User: How can a binder grip an exposed hydrophobic patch when charged side chains crowd its rim? That is the problem at this site on a receiver box response regulator from Natrialbaceae, whose sequence here may be one domain of the protein.

Target: MQVLVAEDDEHINEMLVYRLETAGYDVISFQNGDECWEYLKDTDEPPDALLLDVMMPGMDGFDVLRRLREYDFDPEPAVIIVSGRGLEQDVLTGFDLGVDDYVTKPFSPSEVVARLRRILQ

Starting nanobody: EVQLVESGGGLVQPGGSLTLSCAASGFTVSTRAMAWYRQAPGKKRELVAGINASGLTAYMDSVKGRFTISRDNAKNSVYLQMNSLRAEDTAVYYCATTIGRRPIRRPPGPYLWGQGTLVTVSS

Modelled complex:
Amino acid sequence: MQVLVAEDDEHINEMLVYRLETAGYDVISFQNGDECWEYLKDTDEPPDALLLDVMMPGMDGFDVLRRLREYDFDPEPAVIIVSGRGLEQDVLTGFDLGVDDYVTKPFSPSEVVARLRRILQ
Amino acid sequence: EVQLVESGGGLVQPGGSLTLSCAASGFTVSTRAMAWYRQAPGKKRELVAGINASGLTAYMDSVKGRFTISRDNAKNSVYLQMNSLRAEDTAVYYCATTIGRRPIRRPPGPYLWGQGTLVTVSS
Repeated sequence: MQVLVAEDDEHINEMLVYRLETAGYDVISFQNGDECWEYLKDTDEPPDALLLDVMMPGMDGFDVLRRLREYDFDPEPAVIIVSGRGLEQDVLTGFDLGVDDYVTKPFSPSEVVARLRRILQ
Repeated sequence: EVQLVESGGGLVQPGGSLTLSCAASGFTVSTRAMAWYRQAPGKKRELVAGINASGLTAYMDSVKGRFTISRDNAKNSVYLQMNSLRAEDTAVYYCATTIGRRPIRRPPGPYLWGQGTLVTVSS
């Protein structure tokens, strides 16, 4: 299974990639929402899941998600939003865009992997 | 087969209370983000409240403090407790989640919906 990670913090990004690869996932990662979206729209093999940070340079995580939902993927990737902001408006936006889960920072990488396994079961 | 069935709607006076139930089958509610939506006549369907797998809840501004979303894992159900009801809360209420196959070329949002339960707030 392939997981896409979009997270602008280099250390968090590398930690997530390492933990996901150790858990047996194929991982592709970006620190920039624009590059993330360019990959998604051009790929012949969309990922099975995305871990999207909300705050990124270029397109933010919600911008990427909106485009993903309007683009006709088959099958459509599962989405977990990861955010340092627990603002109720942002959580409502995630629900309205049909996210599978919403996780606030700080988080345990092991908890994120466990949630991902549950969603992809 | 994956299914959501809402119940508990009815006629109530302003200031009254109702509890809506959403019974799920074919999947476990505790593993999914679950939401309540409502649609008043002639209006767009709007998100009312949501609860994620870890129990994080969120509410639209107009219902915050009056409505409470909750989950009962033993009954595989999600609830919406509605207090201090107002005429503007009159709507068909739907339970929704992202499980199931997303139909091609649909707007963003949950894929699986119940049939809805009508709430009428009238004196």

Advisor: It has to cover the patch while giving nearby charges a partner or access to water. At the start, binder Ala33, Leu47, Leu56 and Ala58 cover target Val91, Leu92 and Phe95, while arginines in the CDR3 loop pair with target Asp72, Asp74 and Glu76. Numbering runs sequentially along each chain, with no antibody scheme. All structures and effects here come from comparing computed interfaces, not from measurement.

User: What does A53R do in the binder's CDR2?

Advisor: Predicted affinity decreases sharply. Ala53 only grazes target Asp101, and the mutant has no reliably modelled position on the target, so there are no new contacts to read. A long, charged side chain may be hard to accommodate here.

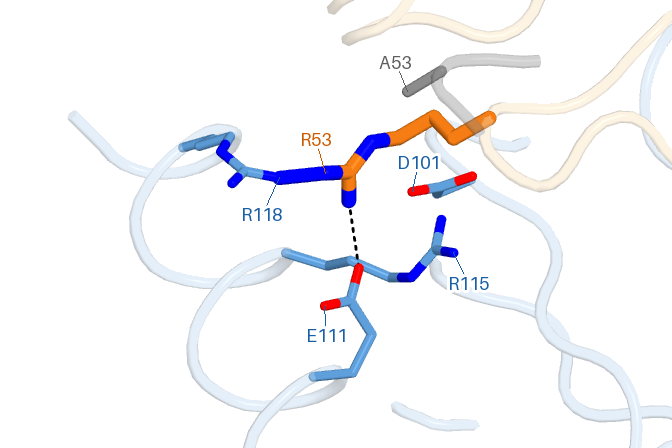
A53R near target Asp101, Glu111, Arg115 and Arg118, with the old side chain gray, the new one orange and target residues blue. Here and below, any dashes link polar atoms that lie close in one sampled model; some don't hold up in repeat predictions, and the text doesn't count them.

User: And A58L, further along CDR2?

Advisor: It brings a large predicted loss. Ala58 nestles against target Glu88, Val91 and Leu92, whereas leucine yields no trustworthy complex. The methyl group probably fills the available room already.

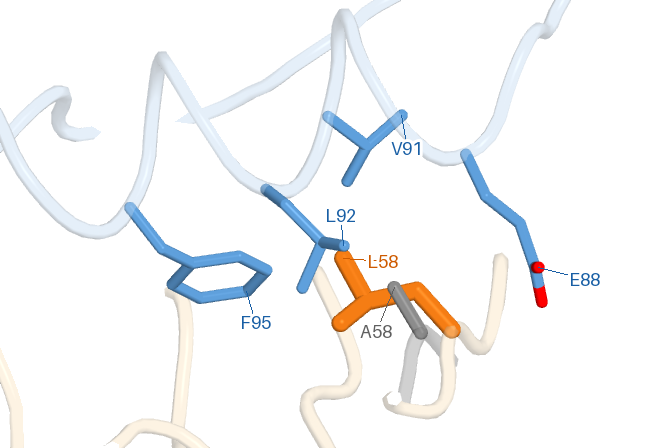
A58L beside target Glu88, Val91, Leu92 and Phe95.

User: How about A33R in CDR1?

Advisor: Computed binding goes down steeply. Ala33 rests on target Phe95, and with arginine the binder's placement becomes uncertain. A plausible cause is the cost of burying a charge against the hydrophobic patch.

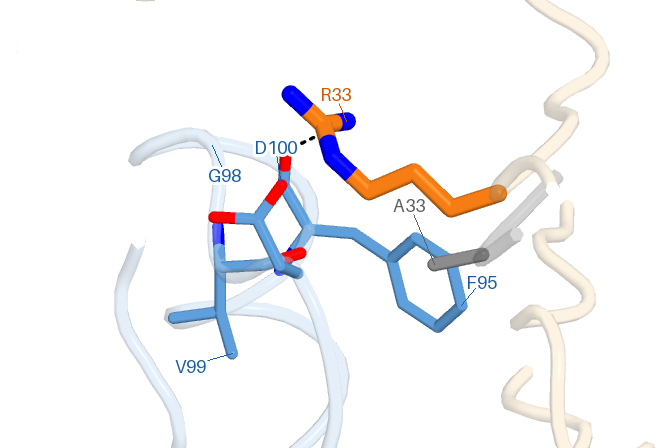
A33R with target Phe95, Gly98, Val99 and Asp100.

User: What if G50R in CDR2 comes with I104V in CDR3?

Advisor: This mutant is predicted to bind far worse. Binder Gly50 lightly touches target Phe95, as binder Ile104 does target Asp72, but the mutant gives no dependable structure. Crowding by arginine is conceivable, though the two changes cannot be separated. The starting design remains the baseline.

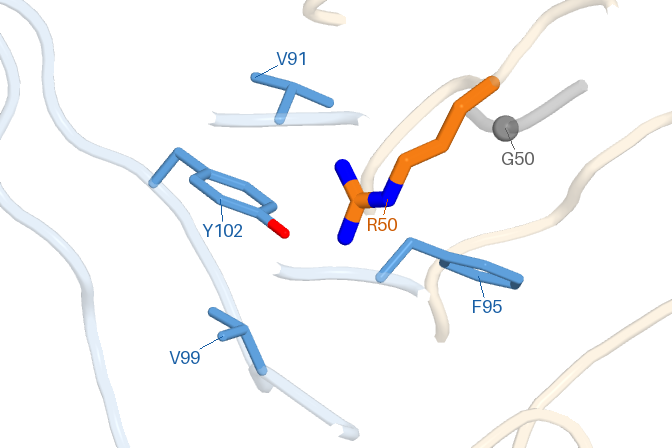
G50R with target Val91, Phe95, Val99 and Tyr102.

User: What happens with A53P?

Advisor: Predicted affinity increases, and this mutant becomes the baseline. Where alanine scarcely reaches target Asp101, proline sits against it. The compact ring adds surface without charge, and may also steady CDR2 by restricting its backbone.

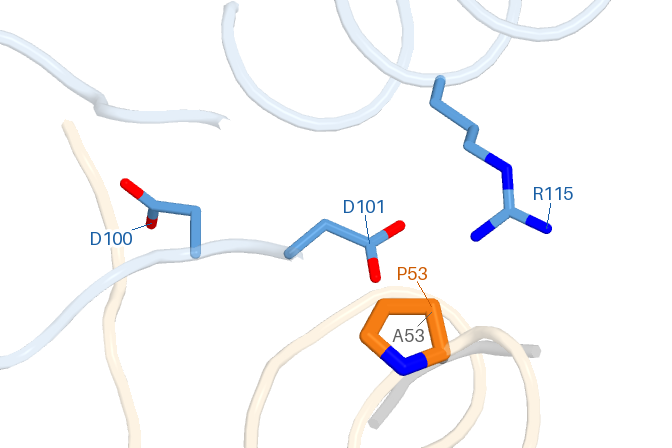
A53P beside target Asp100, Asp101 and Arg115.

User: What about P110M in CDR3?

Advisor: Computed binding is essentially unchanged, so the baseline keeps Pro110. Proline has no lasting contact with the target, while methionine reaches target Phe95. That contact may be offset by the cost of ordering a more flexible residue.

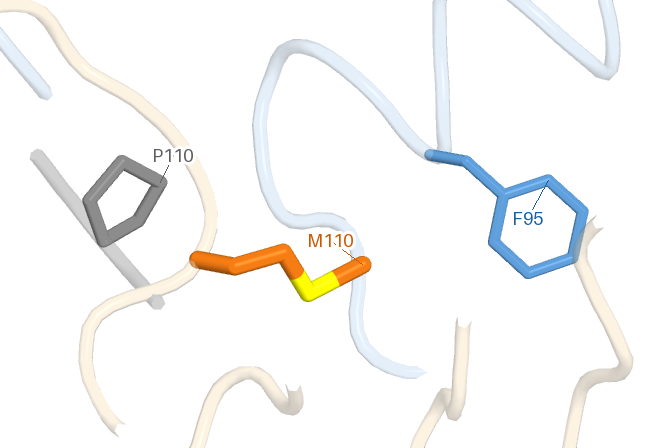
P110M near target Phe95, with the old binder overlaid on the new pose.

User: And T98L, at the beginning of CDR3?

Advisor: Predicted affinity is lower. Binder Thr98 lies against target Gly98, and leucine extends that contact to target Val99, so packing alone does not explain the loss. With target Asp100 nearby, a small polar side chain may suit the spot better.

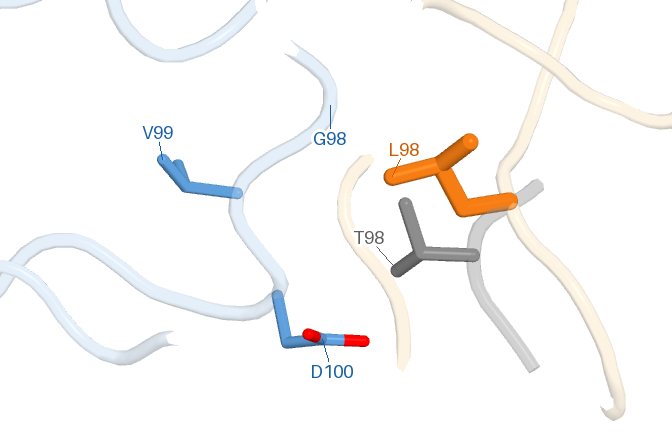
T98L with target Gly98, Val99 and Asp100.

User: What does A33I do?

Advisor: It gives a large predicted gain and joins Pro53 in the baseline. Isoleucine keeps alanine's contact with target Phe95 and also reaches target Val99, Asp100 and Asp101, suggesting that it fills space alanine leaves empty. Elsewhere, binder Ile104 meets target Asp74 and binder Arg105 forms a salt bridge with target Asp72, although binder Leu56 and Thr98 lose their packing against target Tyr102 and Gly98, respectively.

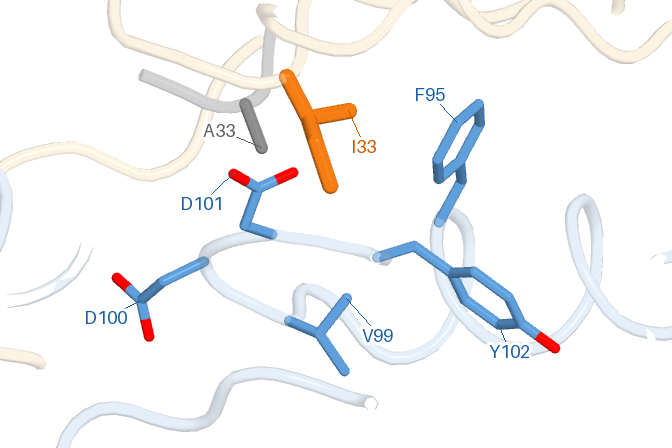
A33I among target Phe95, Val99, Asp100, Asp101 and Tyr102.

User: How do L56T in CDR2 and P103I in CDR3 fare together?

Advisor: Computed binding goes down a long way. Leu56 presses on target Val91, but the shorter threonine only skims Val91 and Phe95. Binder position 103 makes no stable contact with either side chain, yet its neighbours Arg101 and Arg102 stop packing against target Pro75 and Arg69. Lost hydrophobic cover, a shifted CDR3 or both could be responsible.

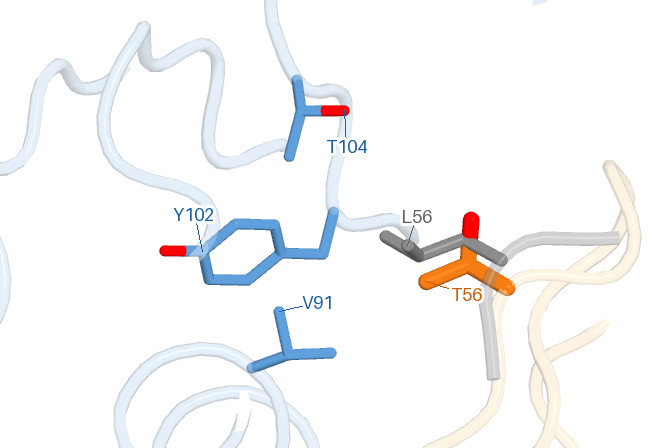
L56T with target Val91, Tyr102 and Thr104.

User: What about S54Q in CDR2 combined with T98L?

Advisor: Predicted affinity is much lower. Glutamine leans on target Arg115, which serine hardly reaches. Leucine, however, gives up threonine's hydrogen bond to the backbone of target Gly98 and makes only glancing contacts, and the backbone hydrogen bond between binder Gly109 and target Asp96 disappears. T98L alone is unfavorable on an earlier baseline, so it probably contributes, but the share of S54Q is unknown.

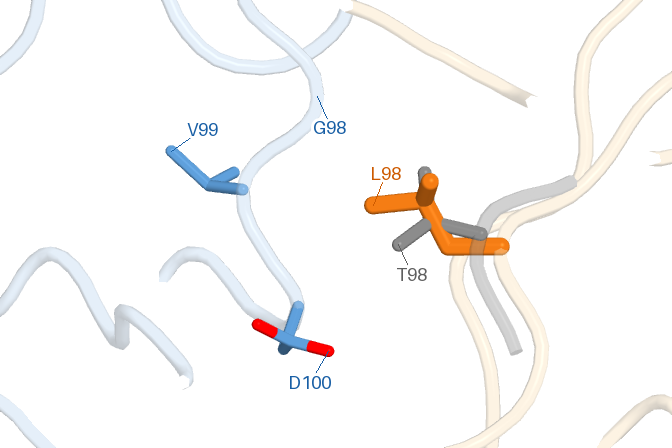
T98L beside target Gly98, Val99 and Asp100.

User: What does P103S do?

Advisor: The mutant is predicted to bind worse. Neither proline nor serine holds a contact with the target, so the effect seems indirect, perhaps through loop shape. Binder Tyr111 gains a hydrogen bond to target Glu76, but binder Arg101 and Arg102 lose their packing against target Pro75 and Arg69, and binder Gly109 loses its bond to target Asp96.

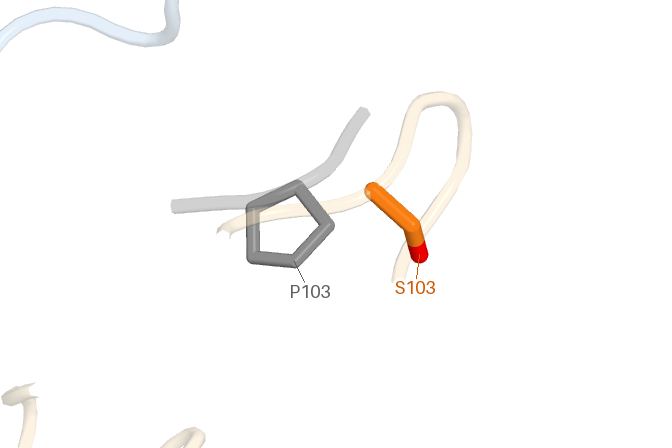
P103S, with no target residue close enough to be drawn.

User: And T57I in CDR2?

Advisor: Predicted affinity stays about level, and the baseline keeps threonine. Both side chains merely brush target Glu88. Binder Leu56 picks up contact with target Tyr102 while binder Arg105 stops resting on target Asp72, with no clear net effect.

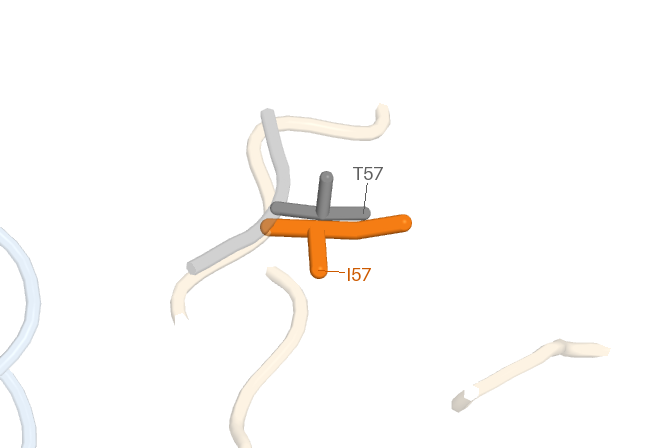
T57I, with no target residue near enough to show.

User: What happens when P103S is paired with I104H?

Advisor: Computed binding goes up, and both changes enter the baseline. Ile104 lies against target Asp74, whereas histidine hydrogen-bonds to target Glu76 and the backbone of target Arg69 and Tyr71, and rests on target Glu70. Ser103 only grazes target Asp74 and Glu76.

Among other shifts, binder Thr98 gains a hydrogen bond to target Asp100, and binder Arg102 leaves the like-charged target Arg69. Since P103S alone gives a predicted loss, histidine is the likely source of the gain, its polar ring offering bonds that isoleucine cannot make. Whether it needs serine beside it is unknown.

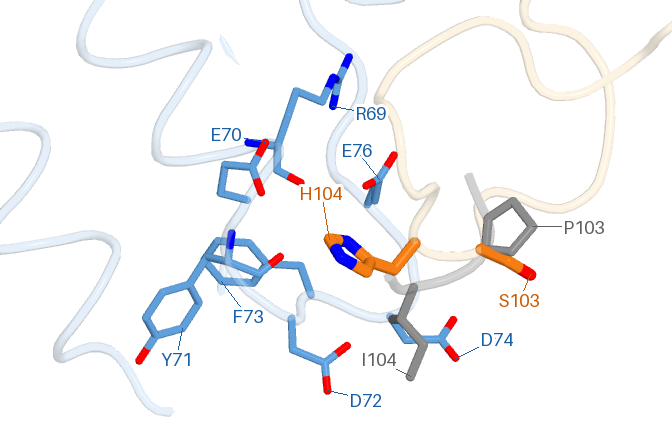
I104H and P103S with target Arg69, Glu70, Tyr71, Asp74 and Glu76.

User: How does I33Q compare with that baseline?

Advisor: It brings a large predicted loss. Glutamine touches the same target residues as isoleucine and even adds a hydrogen bond to the backbone of target Val99. However, binder Thr98 lets go of target Asp100, and binder Arg102 loses its backbone bond to target Glu76. The new bond probably fails to repay the cost of stripping water from an amide beside target Phe95, which fits the result with arginine here.

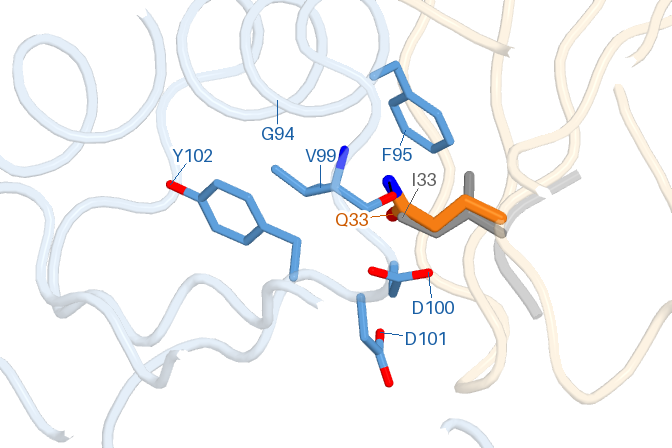
I33Q among target Phe95, Val99, Asp100 and Asp101.

User: What about L56T by itself?

Advisor: Predicted affinity decreases greatly. Leucine spans target Val91 and Tyr102 in this baseline, while threonine manages only a faint touch on target Phe95. Binder His104 also loses its bond to target Arg69 and settles against target Asp72. With this change isolated, the position appears to need leucine's hydrophobic reach.

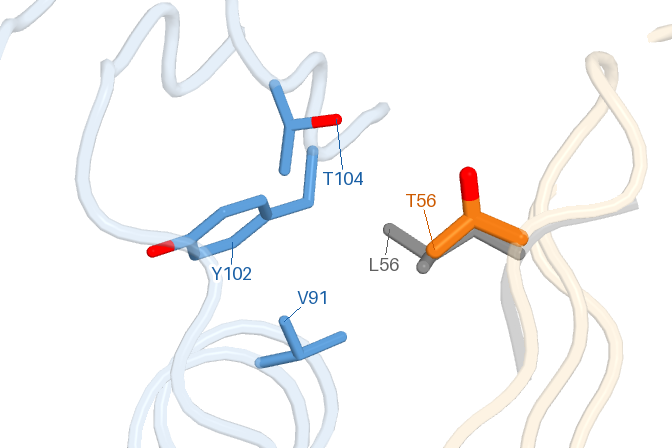
L56T beside target Val91, Tyr102 and Thr104.

User: And P53E?

Advisor: This mutant is predicted to bind much worse. Glutamate forms a salt bridge with target Arg118 and lies along target Arg115, but it replaces proline's snug contact with a negative charge close to target Asp101 and Glu111. Binder Thr98 and His104 also lose their bonds to target Asp100 and Arg69. Since arginine fares poorly here too, this mixed-charge surface seems to favor a compact, neutral residue.

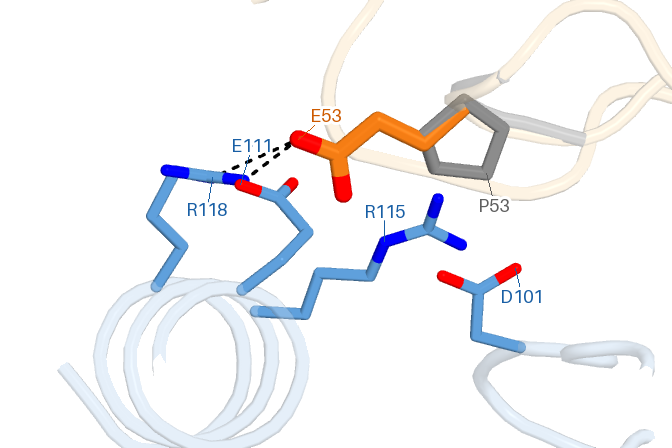
P53E among target Asp101, Glu111, Arg115 and Arg118.

User: Which design ranks highest overall?

Advisor: The one carrying A33I, A53P, P103S and I104H. Its predicted affinity is far higher than the starting design's, and its interface is modelled with confidence.

Its sequence: EVQLVESGGGLVQPGGSLTLSCAASGFTVSTRIMAWYRQAPGKKRELVAGINPSGLTAYMDSVKGRFTISRDNAKNSVYLQMNSLRAEDTAVYYCATTIGRRSHRRPPGPYLWGQGTLVTVSS

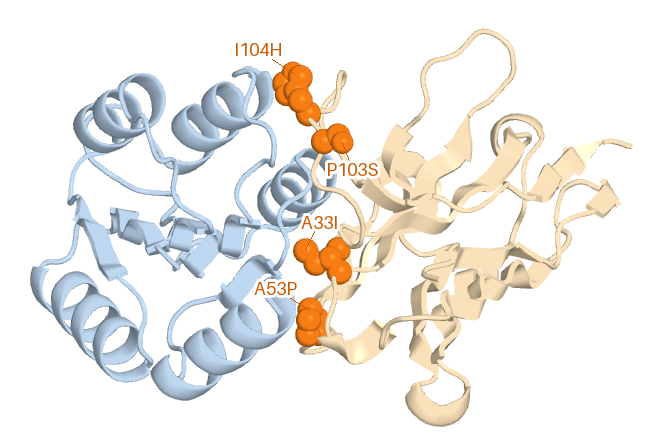
The whole final complex, with the target pale blue, the binder pale orange and side chains that differ from the start as orange spheres.

User: So what does this target want from a binder?

Advisor: The predictions favor closely fitted nonpolar cover over target Val91, Leu92 and Phe95. On the binder, that means a branched hydrophobic residue such as isoleucine at 33, leucine's reach at 56 and a small alanine at 58, with Leu47 alongside. A compact, neutral proline at binder position 53 suits the edge by target Asp101.

Around that core they favor polar partners: binder Thr98 for target Asp100, and binder His104 for target Glu76 and the nearby backbone. In the final model, binder Tyr37 and Asn52 also hydrogen-bond to target Asp96 and Asp101, and binder Lys64, Arg101 and Arg102 pair with target Glu88, Asp74 and Asp100, though no mutant tests these positions.

In the binder, the predictions argue against charge at 53, arginine or glutamine at 33, extra bulk at 58, a short polar residue at 56 and leucine at 98. An added hydrogen bond or salt bridge is expected to help only when the rest of the side chain suits its surroundings.